# Side-chain chemistry at a minibinder interface

The target was a glycoside hydrolase family 19 catalytic domain-containing protein from Pseudomonadota.

Target sequence: MAFDDSKFWAEIREKRLFGTSISQSKVDGTSLIIRQAAKRSICLRYLAYALATAFHETATSMQPITEYGGRRYFDKYDSGKLAKALGNTQNLDGDGFVYRGRGYVQLTGQRNYSLAGSQLGIDLVKHPDLALDPEHAADIMFVGMSEGWFTGQKLSDYLDRTPPDYVSARRIINGTDCANKIAGYARIFEKALIAGGY

Starting binder sequence: DDDDDDEDDRQARVARRFAIHKAIRRNAARQALSQLALDGGVSPEELSELADALLGDNEEELRRLIEEDEEEEEEEARR

The two are predicted to dock like this:
């Protein structure tokens, strides 16, 4: 049964999630995430929350995005306990810059790039810009949230409940920052996915 | 005139890009600090303080970089 884009977007527009107009770039990014979820058999609730997370984490752009700054800004990821926790090592360009945040969920640090690369079968340590490939960025989000790469917490910890605990699910990516706001986004995406027949 | 409209459009684009990248920096910093929480040795309260300190007072640098990129992109578009 094919997903009904028209019904999905009608629900999104009725709720004004993207405001009064929706750029083609936001449509393309959202649609790509939905297609990647279908390929991986990601269930409705997990997809709704992943879309809400991407919506928040990319500042509504729905495109994989790179952490922005000059080289010196990223020196903060190359020192002390933080560098060790990230698995960053000194090199010509500095690991903080090389493995700066990328994608839908801001994959950061050499350890995470190595882990994600191993899980996806691609060499993200040698080719970190591949984390911006939209299909890879979506897969990193799905697998990382399912396996607890970011905080140890997983989609199953919160979303297998009845009703799903969209508020506490923020802990998968970040503590509780913006938890209620993102949960609201997830409920809107859930309704839109149901309307589209996901 | 076109110059005044271009400057207003530039300021709007700079403000949008600034807001986006400020949010992205915050999200990335919090994600990076979550690795310290997984390893132990800092509390959630310490992580919040470290995130704020890591972001620091870098807003002027961020705005300047965005303004430079907007000017460069406009020059390229005119060629």
């Amino acid at each position: 049964m094919a997903f009904d884009d028209s019904k999905f977007w009608a629900e999104i527009r009725e709720k004004r999630l993207f405001g009064t107009s929706i750029s083609q770039s936001k449509v393309d990014g959202t649609s790509l995430i939905i297609r990647q979820a279908a390929k991986r058999s990601i269930c409705l609730r997990y997809l709704a929350y992943a879309l809400a997370t991407a919506f928040h984490e990319t500042a509504t752009s729905m495109q994989p995005i790179t952490e922005y700054g000059g080289r010196r800004y990223f020196d903060k990821y190359d020192s002390g306990k933080l560098a060790k926790a990230l698995g960053n090592t000194q090199n010509l360009d500095g690991d903080g810059f090389v493995y700066r945040g990328r994608g839908y969920v801001q994959l950061t640090g050499q350890r995470n790039y190595s882990l994600a690369g191993s899980q996806l079968g691609i060499d993200l340590v040698k080719h970190p810009d591949l984390a911006l490939d939209p299909e890879h960025a979506a897969d990193i989000m799905f697998v990382g949230m399912s396996e607890g790469w970011f905080t140890g917490q997983k989609l199953s910890d919160y979303l297998d409940r009845t009703p799903p605990d969209y508020v506490s699910a923020r802990r998968i990516i970040n503590g509780t920052d913006c938890a209620n706001k993102i949960a609201g986004y997830a409920r809107i995406f859930e309704k839109a996915l149901i309307a589209g027949g996901y | 005139d076109d110059d005044d409209d271009d400057e207003d459009d530039r300021q709007a684009r700079v403000a949008r890009r600034f807001a986006i990248h400020k949010a992205i920096r915050r999200n990335a910093a919090r994600q990076a600090l979550s690795q310290l929480a997984l390893d132990g040795g800092v509390s959630p309260e310490e992580l919040s303080e470290l995130a704020d300190a890591l972001l620091g007072d870098n807003e002027e640098e961020l705005r300047r970089l965005i303004e430079e990129d907007e000017e460069e992109e406009e020059e390229e578009a005119r060629r």

All structures and binding outcomes here were computed, and none was checked by experiment.

## Binder helices 1 and 3

Round 1 combined R26Y, L36K and L65S. Predicted binding weakened, and the starting design remained the parent sequence. Binder Arg26 had grazed target Asp177, Leu36 had packed against target Lys81, Leu82 and Ala85, and Leu65 against target Tyr68 and Gly69. The variant could not be placed reliably. Losing leucine packing or bringing a lysine near target Lys81 may have hurt, but the effects could not be separated.

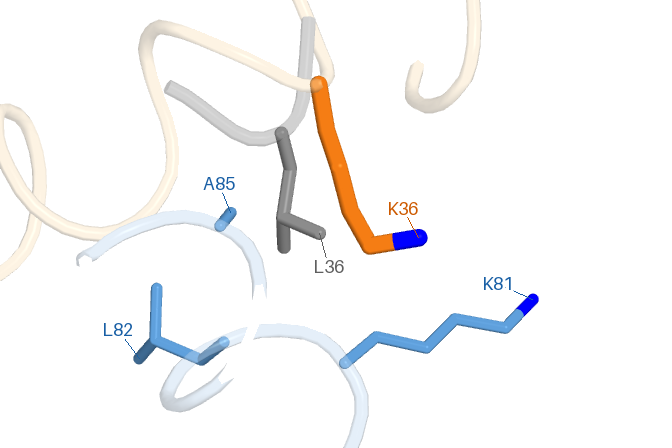
L36K near target Lys81, Leu82 and Ala85, with the variant laid onto the earlier pose (old side chain gray, new one orange, target residues blue). Dashes in these pictures mark polar contacts in a single prediction; a bond that most other predictions lack is treated as absent in the text.

Round 2 introduced Q31N, S34A and L36V, all in helix 1. The set appeared favorable to predicted binding and became the parent sequence. Binder Gln31 had packed against target Phe150, whereas the shorter Asn31 hydrogen-bonded to target Glu57 and Asn174. Binder Ala34 rested on that same Asn174, where serine had made only glancing contacts nearby. Binder Val36 kept target Leu82 and Ala85 but released Lys81. The well-matched amide at position 31 was a plausible contributor, although no mutation was tested alone.

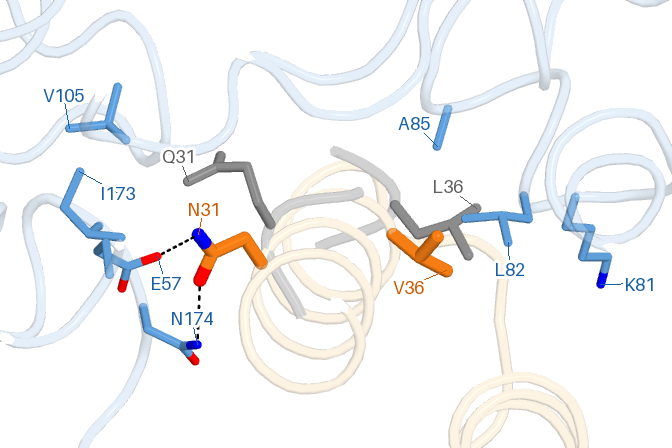
Q31N and L36V with target residues including Glu57, Asn174, Leu82 and Ala85.

Round 3 tested L65M in helix 3. Against the parent sequence, the predicted outcome was a wash, and leucine stayed. Binder Leu65 now packed on target Gly69; the flexible methionine also reached target Tyr68 and made a backbone hydrogen bond to it. Distant contacts with target Lys81 and Ala85 disappeared, perhaps offsetting this.

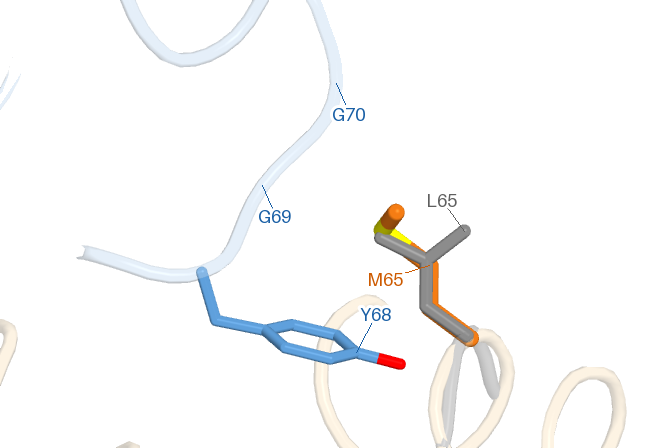
L65M beside target Tyr68, Gly69 and Gly70.

## The middle of binder helix 1

Round 4 made A28P, A29E and R30K. Computed binding strength fell sharply, and the mutations were discarded. Binder Ala28 had fitted against target Glu67 and Gln106, Ala29 had brushed target Tyr77, and Arg30 had formed a salt bridge with target Asp177. No dependable pose emerged. Proline lacks the backbone NH that a helix needs, making it the leading suspect, though the other changes may have contributed.

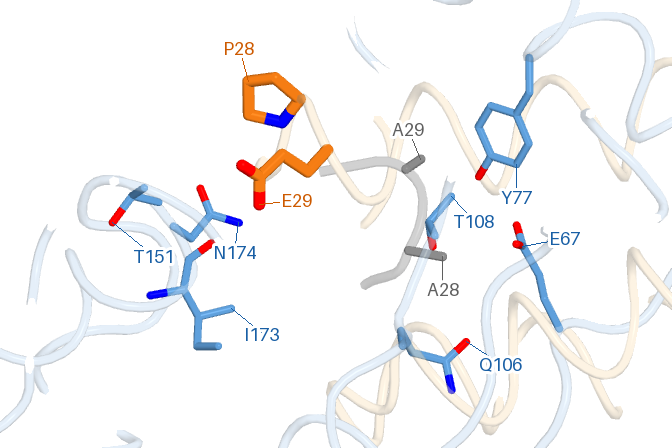
A28P and A29E, laid onto the earlier pose, near target Glu67, Tyr77 and Gln106.

Round 5 paired N27Q with E46L. The pair proved strongly unfavorable to predicted binding and was dropped. Binder Asn27 had hydrogen-bonded to the target's His56 side chain and to the backbone of His56 and Glu57. Glutamine, one carbon longer, kept the side-chain bond and the packing on Glu57 but lost the backbone bonds. In helix 2, Leu46 could not replace the salt bridge from binder Glu46 to target Lys81. Either loss could have mattered.

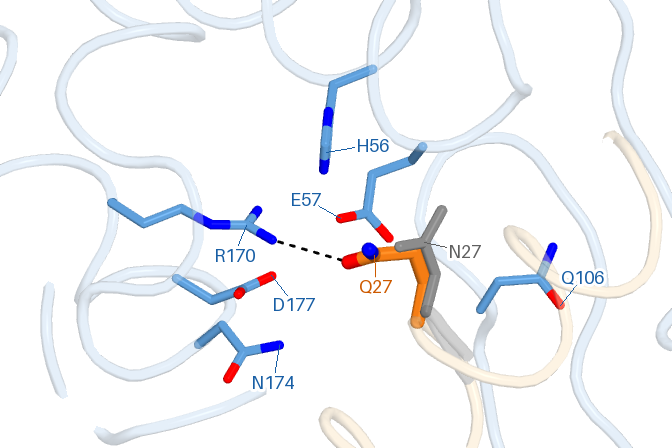
N27Q with nearby target residues, including His56 and Glu57.

Round 6 brought together R17F, N27R and V42K. Relative to the parent sequence, which was retained, the prediction was a large loss. Binder Arg17 had only skimmed target Tyr68, while the loop residue Val42 had packed on target Lys81. The variant had no trustworthy pose. Arginine may have been too long for the hydrogen bonds of binder Asn27, and binder Lys42 may have repelled target Lys81.

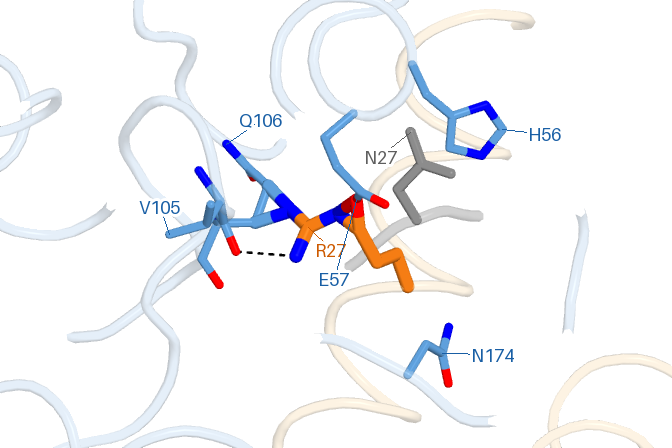
N27R near target His56, Glu57, Gln106 and Asn174.

## Around target Ala59, Tyr68 and Lys76

Round 7 tried A23E in helix 1. Predicted binding strength persisted, and the mutation was not adopted. Binder Ala23 had scarcely reached target Ala59, whereas glutamate packed against it. Alanine offers a carboxylate no charged partner, so the added contact probably had little value.

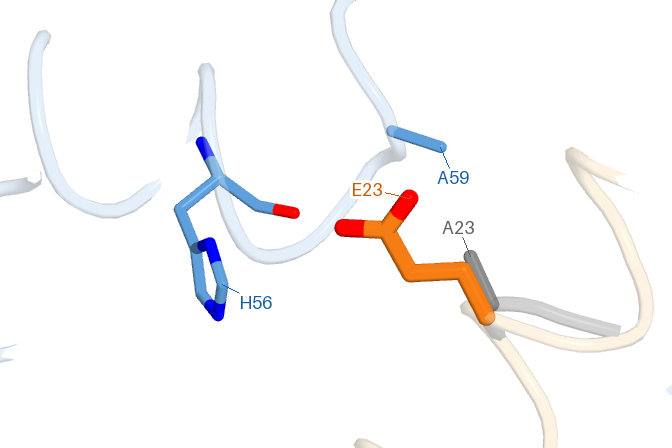
A23E beside target His56 and Ala59.

Round 8 placed A53L in helix 2. It seemed inconsequential for predicted binding, and alanine was kept. Leucine turned a marginal contact with target Lys76 into packing. Lysine's hydrocarbon stem can support a leucine, but such a flexible partner may offer little reward.

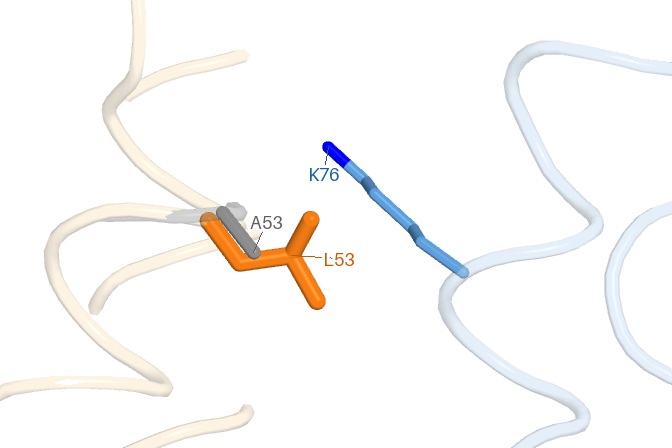
A53L beside target Lys76.

Round 9 made A23G. The computed outcome was a loss, so the parent sequence stood. Glycine gave up the faint contact with target Ala59, and packing also vanished between binder His21 and target Ile65, and between binder Ile24 and target Thr58. Since alanine and glutamate both favor helices and performed alike, glycine's flexibility was a likelier cause than the lost Ala59 contact.

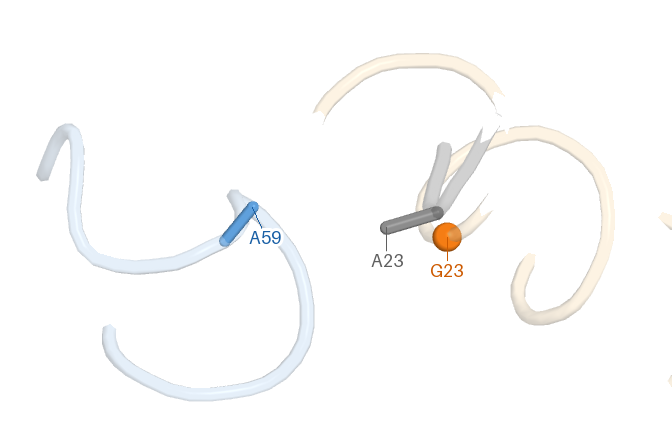
A23G beside target Ala59.

Round 10 combined I20R and R25N in helix 1. Modelled binding weakened, and neither was carried forward. Binder Ile20 had packed on target Ala59, which arginine hardly reached. Binder Asn25 preserved the hydrogen bond that Arg25 had made to the backbone of target Tyr68, but traded packing on target Tyr73 for Glu67 and Tyr68. The neighboring contacts lost in round 9 disappeared again. A charge on a largely nonpolar patch may have been costly, as may the shorter reach at position 25.

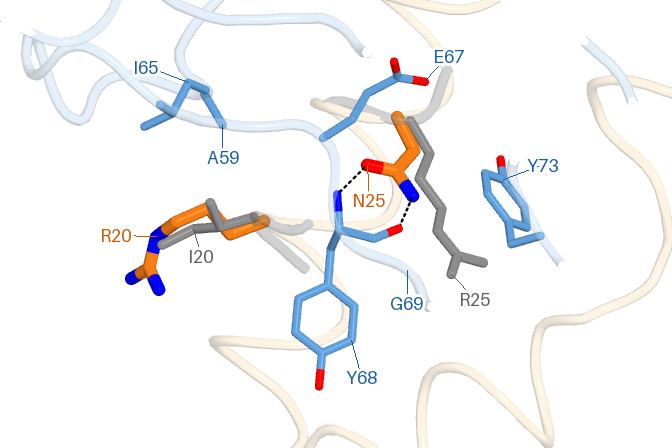
I20R and R25N near target Ala59, Glu67, Tyr68 and Tyr73.

Round 11 tested I66V in helix 3. It appeared neutral for predicted binding and was set aside. Both side chains packed on target Tyr68, suggesting that isoleucine's extra carbon was dispensable.

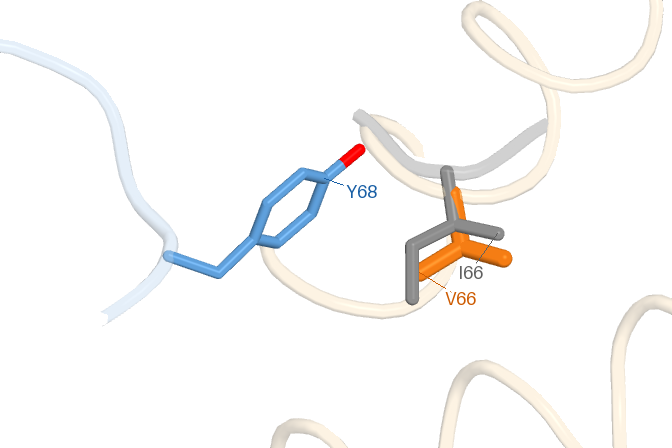
I66V against target Tyr68.

Round 12 tested I20F. The predicted outcome was a gain, and the variant became the parent sequence. Where isoleucine had packed only on target Ala59, phenylalanine spanned target Ala59, Ser61 and Ile65, although binder His21 lost its hold on that Ile65. This mutation came alone, so the gain was its own. Arginine had also been large, which suggested that the site rewarded a broad nonpolar face more than size itself.

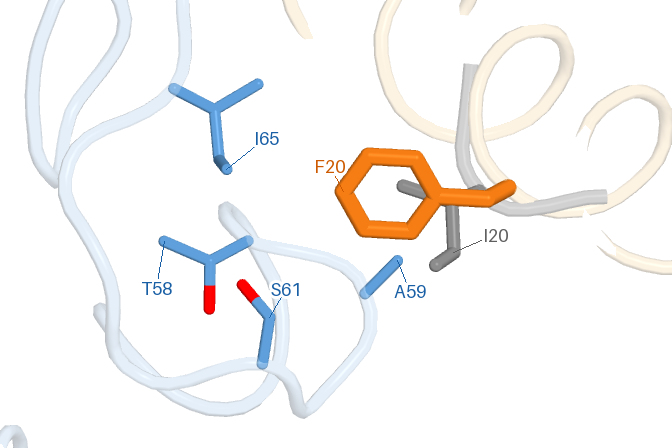
I20F with target Thr58, Ala59, Ser61 and Ile65.

Round 13 applied L65M to the updated parent sequence. Expected binding strength held level, and leucine again stayed. Both residues packed on target Tyr68 and Gly69, so these similarly sized hydrophobic side chains seemed interchangeable.

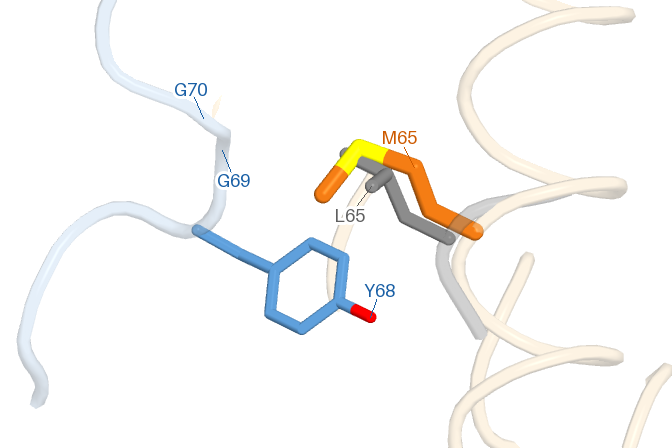
L65M next to target Tyr68, Gly69 and Gly70.

## The target surface from Tyr73 to Leu86

Round 14 introduced N58D in the loop before helix 3. It seemed to make no difference to predicted binding and was not kept. Aspartate preserved asparagine's packing on target Tyr73 and added a salt bridge to target Lys76. Pairing charges requires shedding some of their water, which may have cancelled the benefit.

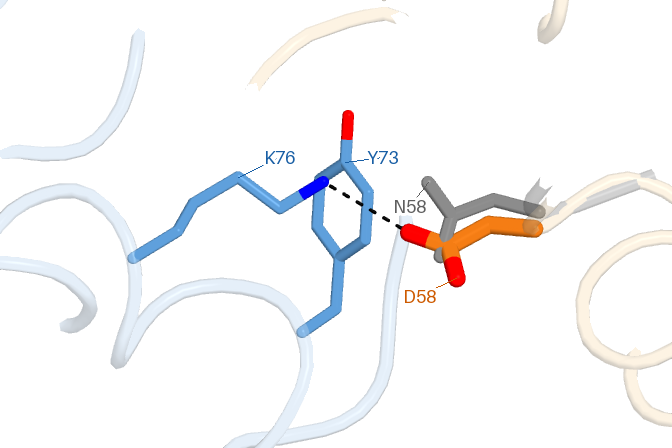
N58D with target Tyr73 and Lys76.

Round 15 made L54V in helix 2. The computed result was a draw, leaving the parent sequence unchanged. Binder Leu54 had packed on target Lys76, Tyr77 and Leu82. The shorter valine held only Lys76, though with a backbone hydrogen bond as well. The contacts did not clearly explain why less packing was tolerated.

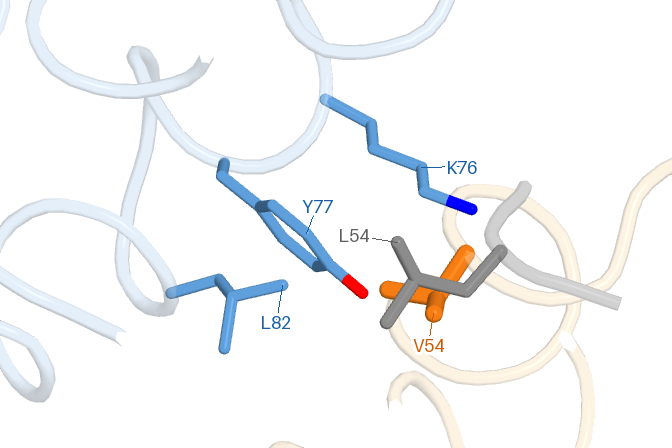
L54V near target Lys76, Tyr77 and Leu82.

Round 16 paired A32V with L38A in helix 1. Predicted binding strength grew, and both were carried forward. Binder Ala32 had only brushed target Tyr77 and Leu82, whereas valine packed against target Leu86 and Thr108. Binder Ala38 still contacted target Thr151, as leucine had. Elsewhere, binder Gln35 gained packing on target Phe150, while binder Val36 lost target Leu82. Valine may have filled spare space, but trimming position 38 could also have helped the helix settle.

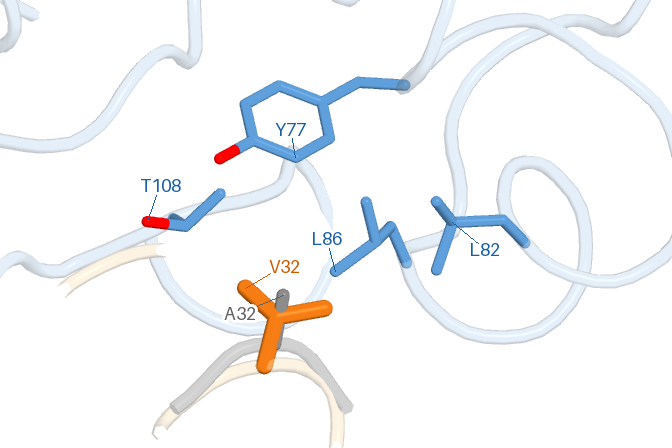
A32V among target Tyr77, Leu82, Leu86 and Thr108.

## The whole interface

The round 16 variant was the best design, carrying I20F, Q31N, A32V, S34A, L36V and L38A. Its predicted binding was far better than the starting design's, and its interface was modelled with confidence.

Final binder sequence: DDDDDDEDDRQARVARRFAFHKAIRRNAARNVLAQVAADGGVSPEELSELADALLGDNEEELRRLIEEDEEEEEEEARR

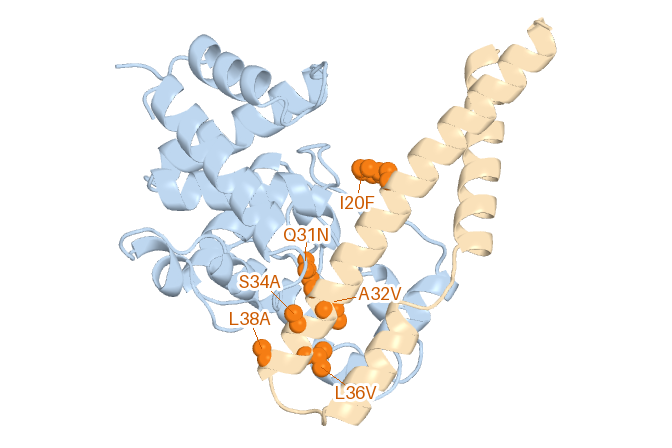
The final complex, with the target pale blue, the binder pale orange and side chains that differ from the start shown as orange spheres.

The predictions favored an interface carried mainly by binder helix 1. The clearest preference was an aromatic ring at position 20, covering target Ala59, Ser61 and Ile65. Evidence from combined mutations favored asparagines at 27 and 31, bonding to target His56, Glu57 and Asn174. It also favored compact nonpolar residues: alanine at 28, valine at 32 against target Leu86 and Thr108, and alanines at 34 and 38.

Binder Arg25 reached target Tyr68 and Tyr73, while hydrophobic residues at 62, 65 and 66 packed around that Tyr68, with some freedom of shape at the latter two. Charges were complementary, with binder Arg26 and Arg30 facing target Asp177, and binder Asp39 and Glu46 paired with target Arg111 and Lys81, respectively. Extra contacts from positions 23, 53 and 58 brought no predicted gain.

The predictions argued against glycine at binder position 23. Less certainly, because these changes never came alone, they disfavored proline within helix 1, longer side chains at 27, arginine at 20, and either losing the acid or adding lysine near target Lys81.